Interviewer: The target is the molybdopterin synthase catalytic subunit from Pseudomonadota: MTRVSVQQSDFDPGAELAALTDGRTDIGAAVSFVGLVRDIHGGDTVSALTLDHYPGMTERELEKIADEAGHRWKLDGIRIVHRFGRMEPGERIVLVIALSAHRRDAFEACDFVMDFLKTRAPFWKREETQNGEKWVSAKASDDADADRWNS

The starting binder is a 65-residue minibinder: EKKFKFKFVKKGDDFIVEVFVGGQKMIPWISDDKKEVERAYKILKKEDFESFDELKRKVKELWEQ

Predicted starting complex, target first:
Amino acid sequence: MTRVSVQQSDFDPGAELAALTDGRTDIGAAVSFVGLVRDIHGGDTVSALTLDHYPGMTERELEKIADEAGHRWKLDGIRIVHRFGRMEPGERIVLVIALSAHRRDAFEACDFVMDFLKTRAPFWKREETQNGEKWVSAKASDDADADRWNS
Amino acid sequence: EKKFKFKFVKKGDDFIVEVFVGGQKMIPWISDDKKEVERAYKILKKEDFESFDELKRKVKELWEQ
Repeated sequence: MTRVSVQQSDFDPGAELAALTDGRTDIGAAVSFVGLVRDIHGGDTVSALTLDHYPGMTERELEKIADEAGHRWKLDGIRIVHRFGRMEPGERIVLVIALSAHRRDAFEACDFVMDFLKTRAPFWKREETQNGEKWVSAKASDDADADRWNS
Repeated sequence: EKKFKFKFVKKGDDFIVEVFVGGQKMIPWISDDKKEVERAYKILKKEDFESFDELKRKVKELWEQ
């Protein structure tokens, strides 16, 4: 199992967590985040989210984000699974798991990775809505969230 | 006037090509290799794209070189 996977298929958060922790007694905390497709965005009803990317470029950036998290916190593991393709409301988009001896490090690392994924991962995002198809951009709040980690 | 507008930016250790169209922002290229991203930026900003599909195809072409 690799640290980063960019895939079209769905994933099982419980199975991913179990695979990372099975047989290990040195992990004190595991924090996971699962991003889901919502049926509402900016006042619109969303019927689908489609993500495209360029294989290689995306994985390279996600690996860099994982490396940066490992430099900032002492982690016992980190796993990033990100989907691409067409997804409907309720489908899982992204999983981040951070493992550490201590809960604060695991929480902060998971939060850091998500803030950077939202602003740096080179996904092409579009939504199908009641008003037609539209491209989705990063929000100003997303940039601010990521910027709080820079020093 | 060009439909797709490009910016070259630095965020932390990353260099990024941002593209803007109709108020939307996307990232066709990101790397910590400044020269790689500058090359992509210079090529992309010179072209007139009529659709996201055209842009995606061009980026794929550059990425595979």

Where do they meet?

Designer: Every structure and outcome here is computed by a model, with nothing measured experimentally. The binder's third and fourth strands, the loop between them and its second helix cover target residues Tyr54, Met57, Pro122, Trp124 and Trp135. Charged target residues surround these, including Asp52, Arg60, Glu61, Lys64, Arg120 and Asp143.

Interviewer: The first round changes the binder's Asp14 to Asn, Met26 to Leu and Lys56 to His. What happens?

Designer: Predicted binding stays about level, so the start remains the current lead. On the second strand, Asn14 gives up salt bridges to target Lys64 and Arg120 but hydrogen-bonds to Lys64. On the third, Leu26 keeps target Trp124 and trades Trp135 for Ser137. In the second helix, His56 replaces a salt bridge to target Asp52 with a hydrogen bond. Gains and losses may cancel.

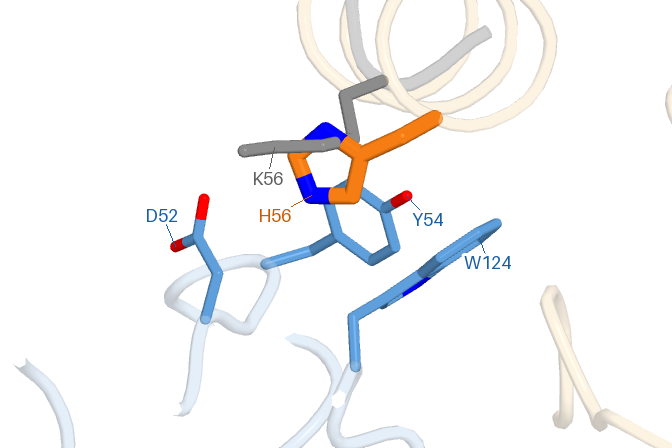
Lys56 to His beside Asp52, Tyr54 and Trp124, with the old side chain gray, the new one orange and target residues blue. Each close-up shows one of several predicted models, with close polar atoms joined by dashes; the text counts only contacts that most of the models share.

Interviewer: What about Ile30 to Tyr, on the fourth strand?

Designer: It is predicted to weaken binding. Ile30 nestles against target Glu61, Arg120 and Pro122, whereas the tyrosine variant has no reliable placement. The ring may be too bulky.

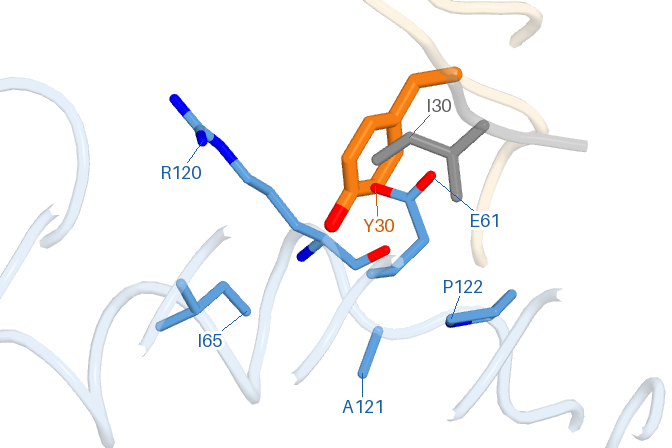
Ile30 to Tyr, with target Glu61, Arg120 and Pro122.

Interviewer: And Asp13 to His, in a loop?

Designer: Predicted binding hardly changes, and the mutation is not kept. Asp13 lies near the similarly charged target Glu68, while histidine makes no lasting contact. That repulsion apparently costs little.

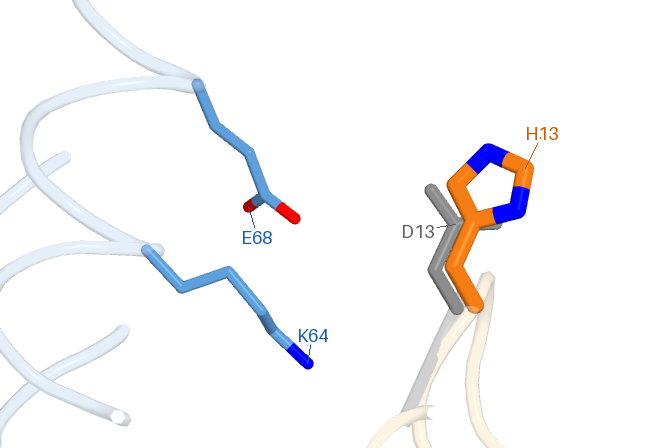
Asp13 to His, with target Lys64 and Glu68.

Interviewer: How does Ile27 to Tyr fare, in the loop after the third strand?

Designer: Binding is predicted to weaken. Ile27 only grazes target Thr119, Arg120 and Pro122, yet with tyrosine the model cannot place the binder confidently. Light contact need not mean spare room.

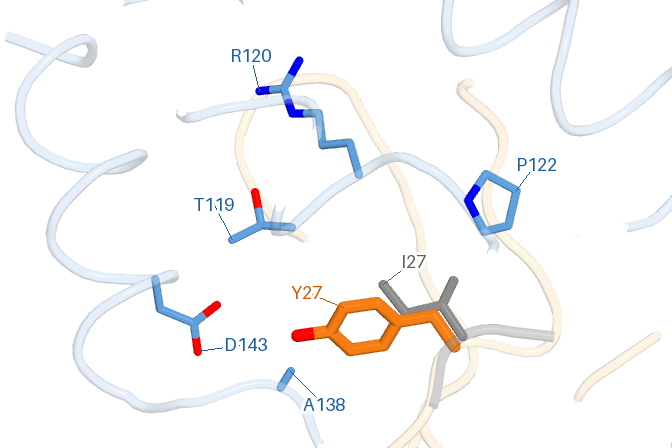
Ile27 to Tyr, with target Thr119, Arg120 and Pro122.

Interviewer: Suppose Ile30 goes to Gln?

Designer: That is predicted to weaken binding and leaves the pose uncertain. A polar amide probably suits target Pro122 and the hydrocarbon stems of Glu61 and Arg120 less than isoleucine does.

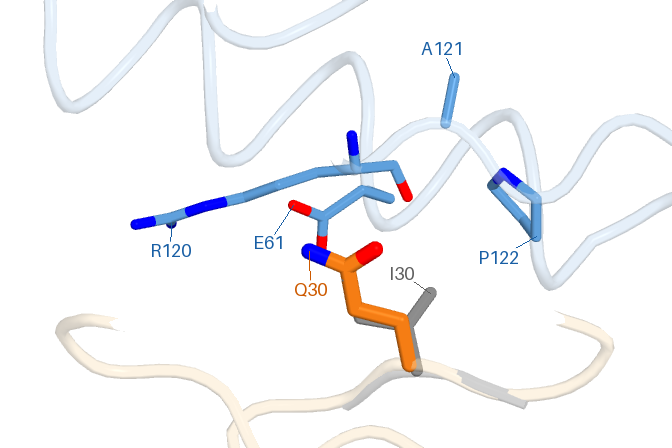
Ile30 to Gln, laid onto the earlier pose, with target Glu61, Arg120 and Pro122.

Interviewer: What about Lys11 to Gln, Pro28 to Leu and Ile30 to Asn together?

Designer: The set is predicted to weaken binding, and no dependable pose emerges. It removes the first strand's salt bridge to target Asp143, a loop proline resting on target Trp124, and Ile30's nonpolar packing. Any of these could matter.

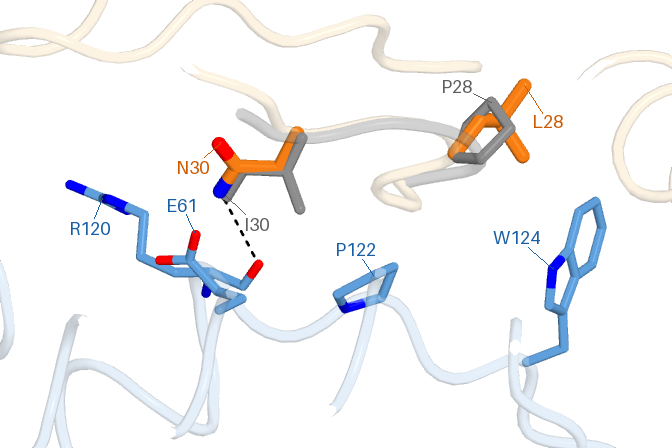
Ile30 to Asn and Pro28 to Leu, with target Glu61, Arg120, Pro122 and Trp124.

Interviewer: And Ile30 to Arg, Glu36 to Arg and Arg57 to Lys?

Designer: These are predicted to weaken binding, with the placement unresolved. Glu36, in the first helix, pairs with target Arg60, so arginine could repel there, as it could at position 30 near target Arg120. The binder's Arg57, in the second helix, has no stable contact to lose.

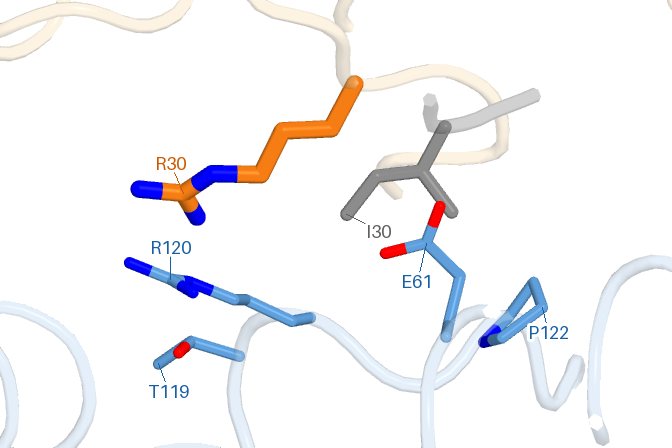
Ile30 to Arg, with target Glu61, Arg120 and Pro122.

Interviewer: What does Gln24 to Lys do, on the third strand?

Designer: It is predicted to strengthen binding and becomes the current lead. Like glutamine, lysine hydrogen-bonds to the backbone of target Trp135 and touches Ser137, but it also packs against Trp135. Its longer hydrocarbon stem plausibly supplies the gain.

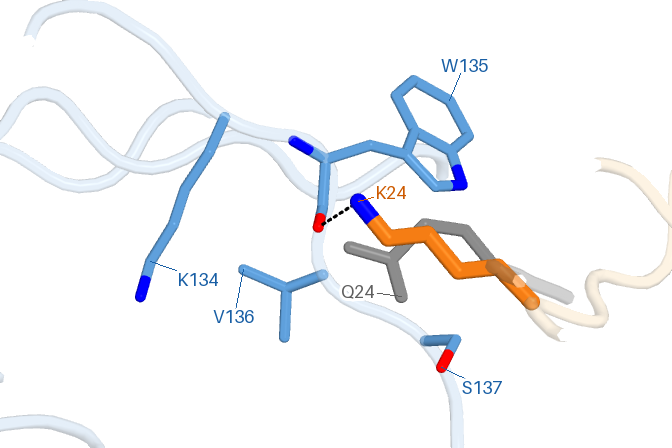
Gln24 to Lys, with target Trp135 and Ser137.

Interviewer: On that background, how do Met26 to Leu, Lys42 to Glu and Lys56 to His fare?

Designer: Together they are predicted to weaken binding. Leu26 loses target Trp135, and His56 hydrogen-bonds to target Tyr54 but loses the salt bridge to Asp52. Position 42, in the first helix, stays off the interface. The lost contacts may explain it, though the same mutations at 26 and 56 appear in the neutral first round.

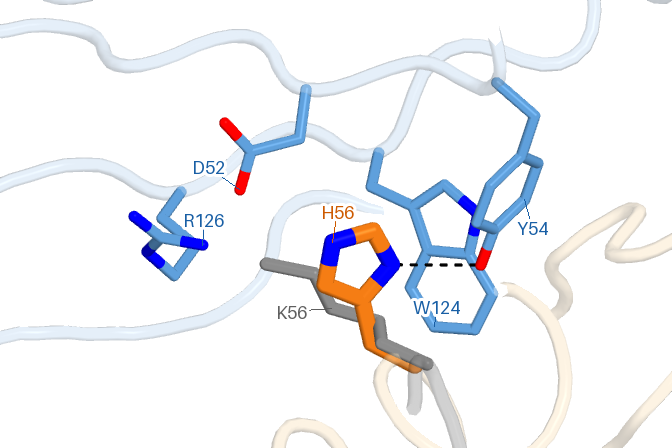
Lys56 to His, with target Asp52, Tyr54, Trp124 and Arg126.

Interviewer: And Lys60 to Trp, in the second helix?

Designer: It is predicted to weaken binding sharply. The binder's Lys60 lies against target Tyr54, and with tryptophan no convincing complex forms. A rigid double ring may not fit where a flexible chain does.

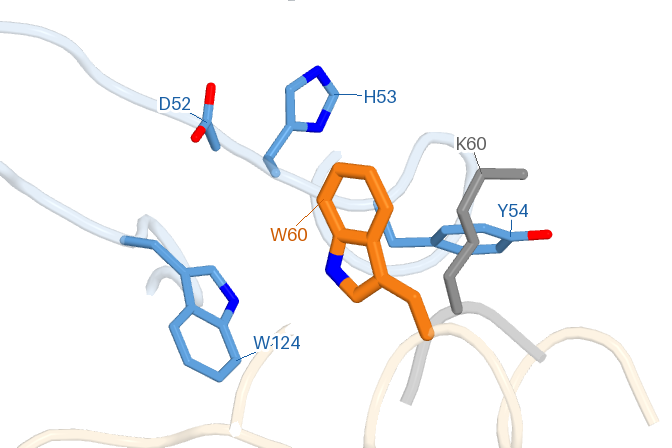
Lys60 to Trp, with target Tyr54 and its neighbours.

Interviewer: What about Lys24 to Ile, Lys60 to Ile and Trp63 to Tyr?

Designer: They are predicted to weaken binding greatly, leaving no trustworthy pose. Trp63, in the second helix, spans target Tyr54, Gly56, Met57 and Arg60 and hydrogen-bonds to the backbone of Pro55. Tyrosine may not reproduce that, but the contacts of Lys24 and Lys60 are also at stake.

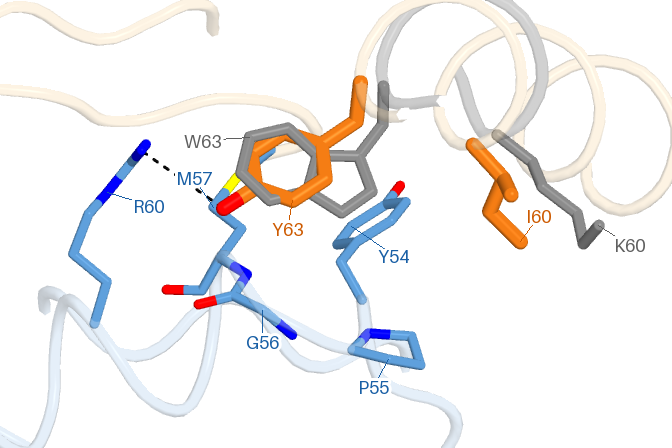
Trp63 to Tyr and Lys60 to Ile, with target Tyr54, Pro55, Met57 and Arg60.

Interviewer: And Asp14 to Glu, Lys25 to Thr and Ile30 to Tyr?

Designer: Binding is predicted to weaken severely, and the pose is undetermined. Tyr30 is already unfavourable alone. Threonine also removes the third strand's salt bridge to target Asp143, while the longer glutamate could misalign those to Lys64 and Arg120.

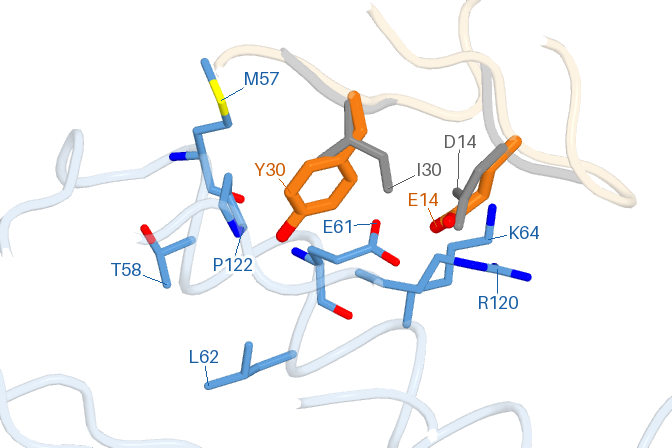
Ile30 to Tyr and Asp14 to Glu, laid onto the earlier pose, with target Glu61, Lys64, Arg120 and Pro122.

Interviewer: How about Ile27 to Leu, Leu55 to Ile and Lys56 to Leu?

Designer: This round is predicted to weaken binding heavily, without a settled pose. The first two mutations only reshape nonpolar side chains, near target Pro122 and Trp124 respectively. The third removes the charge that pairs with target Asp52, making it a suspect, though an untested one alone.

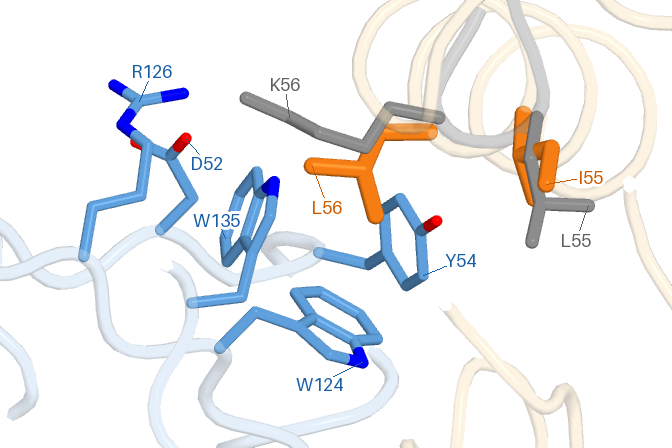
Lys56 to Leu and Leu55 to Ile, with target Asp52, Tyr54 and Trp124.

Interviewer: What happens with Ile30 to Glu?

Designer: It is predicted to weaken binding. The binder adopts a different pose, where Glu30 forms a salt bridge with target Lys125 instead of packing by Pro122. A new ion pair evidently need not compensate for the original fit.

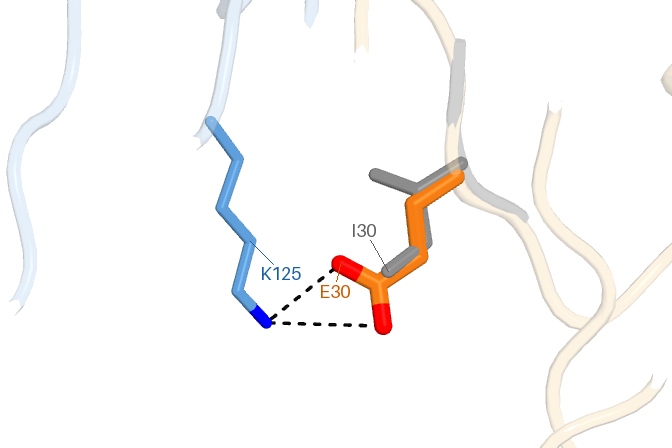
Ile30 to Glu, with the old binder laid onto the new pose, beside target Lys125.

Interviewer: And Asp14 to Trp, Met26 to Trp and Trp63 to Gln?

Designer: These are predicted to weaken binding drastically, and the model finds no firm placement. They remove Asp14's salt bridges, add bulk beside target Trp124 and Trp135, and take away the ring over Tyr54 and Met57. Their effects cannot be separated.

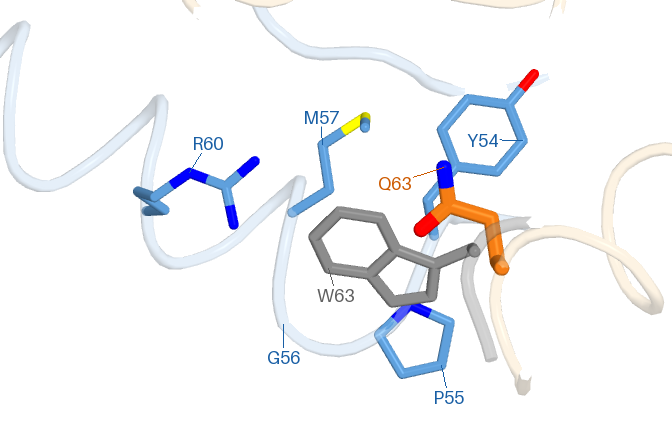
Trp63 to Gln, with target Tyr54, Pro55, Met57 and Arg60.

Interviewer: What about Glu18 to Phe, Lys24 to Ile and Leu55 to Val?

Designer: The combination is predicted to strengthen binding greatly and becomes the current lead. Ile24 loses the hydrogen bond but still packs against target Trp135. Val55, in the second helix, stays on target Trp124, and position 18, on the second strand, makes no persistent target contact before or after. Elsewhere, Met26 reaches target Val136, and Ile27 settles against Arg120 and Pro122. The binder may seat more snugly, but no single mutation can take the credit.

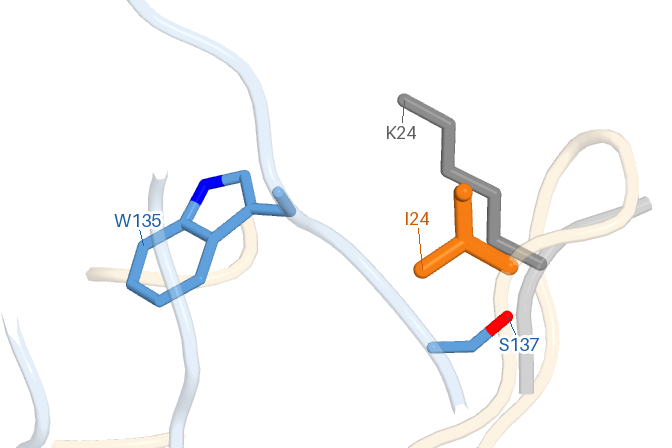
Lys24 to Ile, with target Trp135 and Ser137.

Interviewer: From there, what does Trp63 to Thr do?

Designer: On its own it is predicted to weaken binding sharply, leaving no credible pose. Threonine is probably too short to cover target Tyr54 through Arg60 or reach the Pro55 backbone.

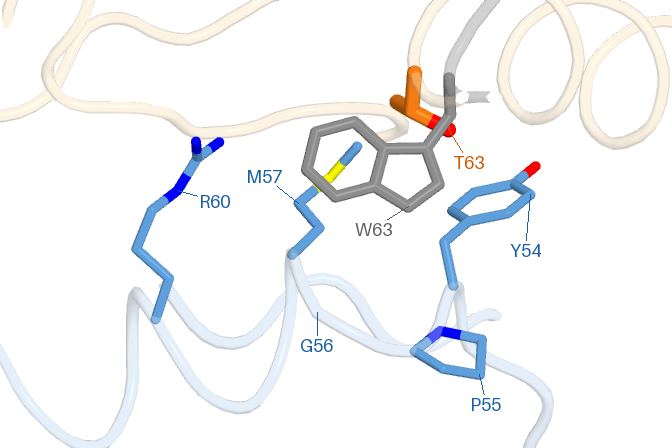
Trp63 to Thr, laid onto the earlier pose, with target Tyr54, Pro55, Met57 and Arg60.

Interviewer: And Pro28 to Ser, Ser31 to Asp and Asp53 to Asn?

Designer: Binding is predicted to weaken greatly, even though Asp31, on the fourth strand, gains a salt bridge to target Arg60. Ser28 only brushes target Trp124, and position 53, in the second helix, loses a faint touch on Trp135. Other contacts shift too. Losing proline's packing and rigidity is a plausible cause.

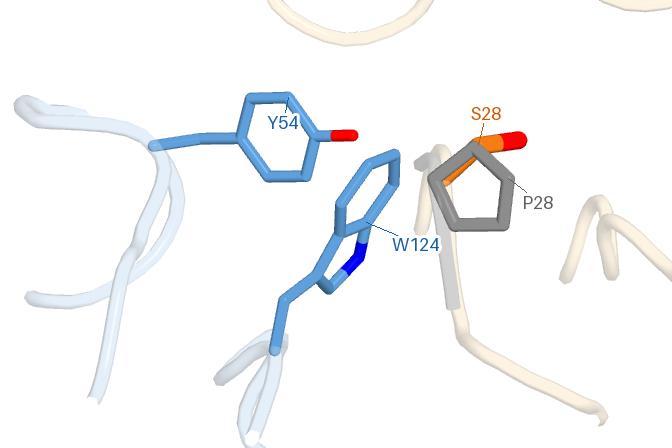
Pro28 to Ser, with target Tyr54 and Trp124.

Interviewer: How does Asp14 to Asn fare alone?

Designer: It is predicted to weaken binding. Asparagine still touches target Lys64 but loses the salt bridges to it and Arg120. Those seem to outweigh repulsion from target Glu61 in this design, even though the binder's Asp32 now pairs with Lys64.

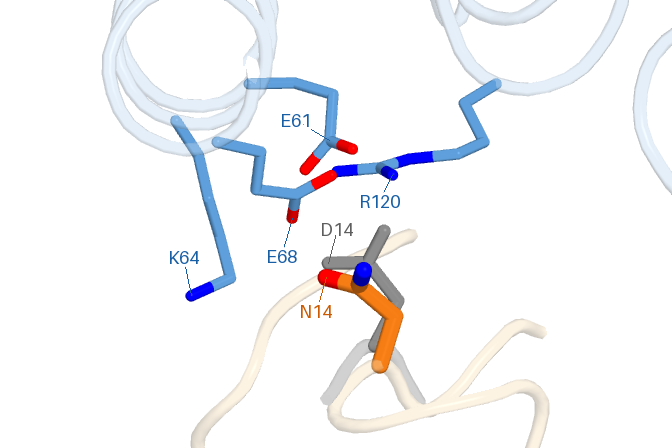
Asp14 to Asn, with target Glu61, Lys64 and Arg120.

Interviewer: Which design is best overall?

Designer: The one carrying Glu18 to Phe, Gln24 to Ile and Leu55 to Val, which has a confidently modelled interface and is predicted to bind far more strongly than the start: EKKFKFKFVKKGDDFIVFVFVGGIKMIPWISDDKKEVERAYKILKKEDFESFDEVKRKVKELWEQ

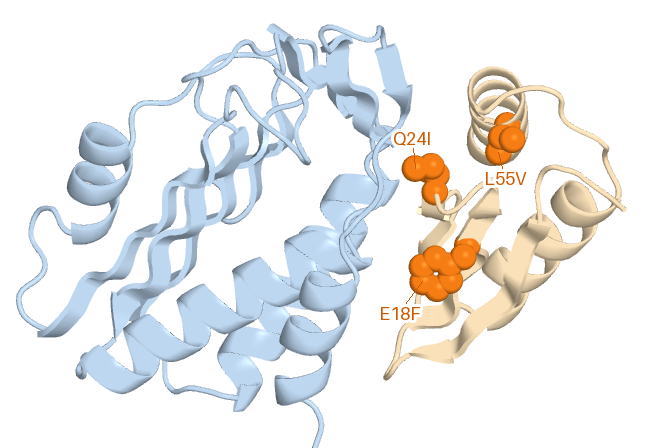
The whole final complex, with the target pale blue, the binder pale orange and side chains that differ from the start as orange spheres.

Interviewer: So what does this target want from a binder?

Designer: The predictions favour close nonpolar packing edged by matching charges. On the binder, that means Trp63 over target Tyr54 and Met57, a flexible Lys60 against Tyr54, and compact isoleucines at 27 and 30 by Arg120 and Pro122. Met26, Pro28, Phe52 and Val55 gather around target Trp124, and a hydrocarbon stretch at 24 meets Trp135. Phe18 belongs to the best combination, though its role is unexplained.

Around the edge, the favoured design pairs Asp14 with target Lys64 and Arg120, Lys25 with Asp143, Glu36 with Arg60 and Lys56 with Asp52. The predictions argue against shrinking Trp63, putting large rings at 27, 30 or 60, making position 30 polar or charged, and giving up established packing for a new salt bridge.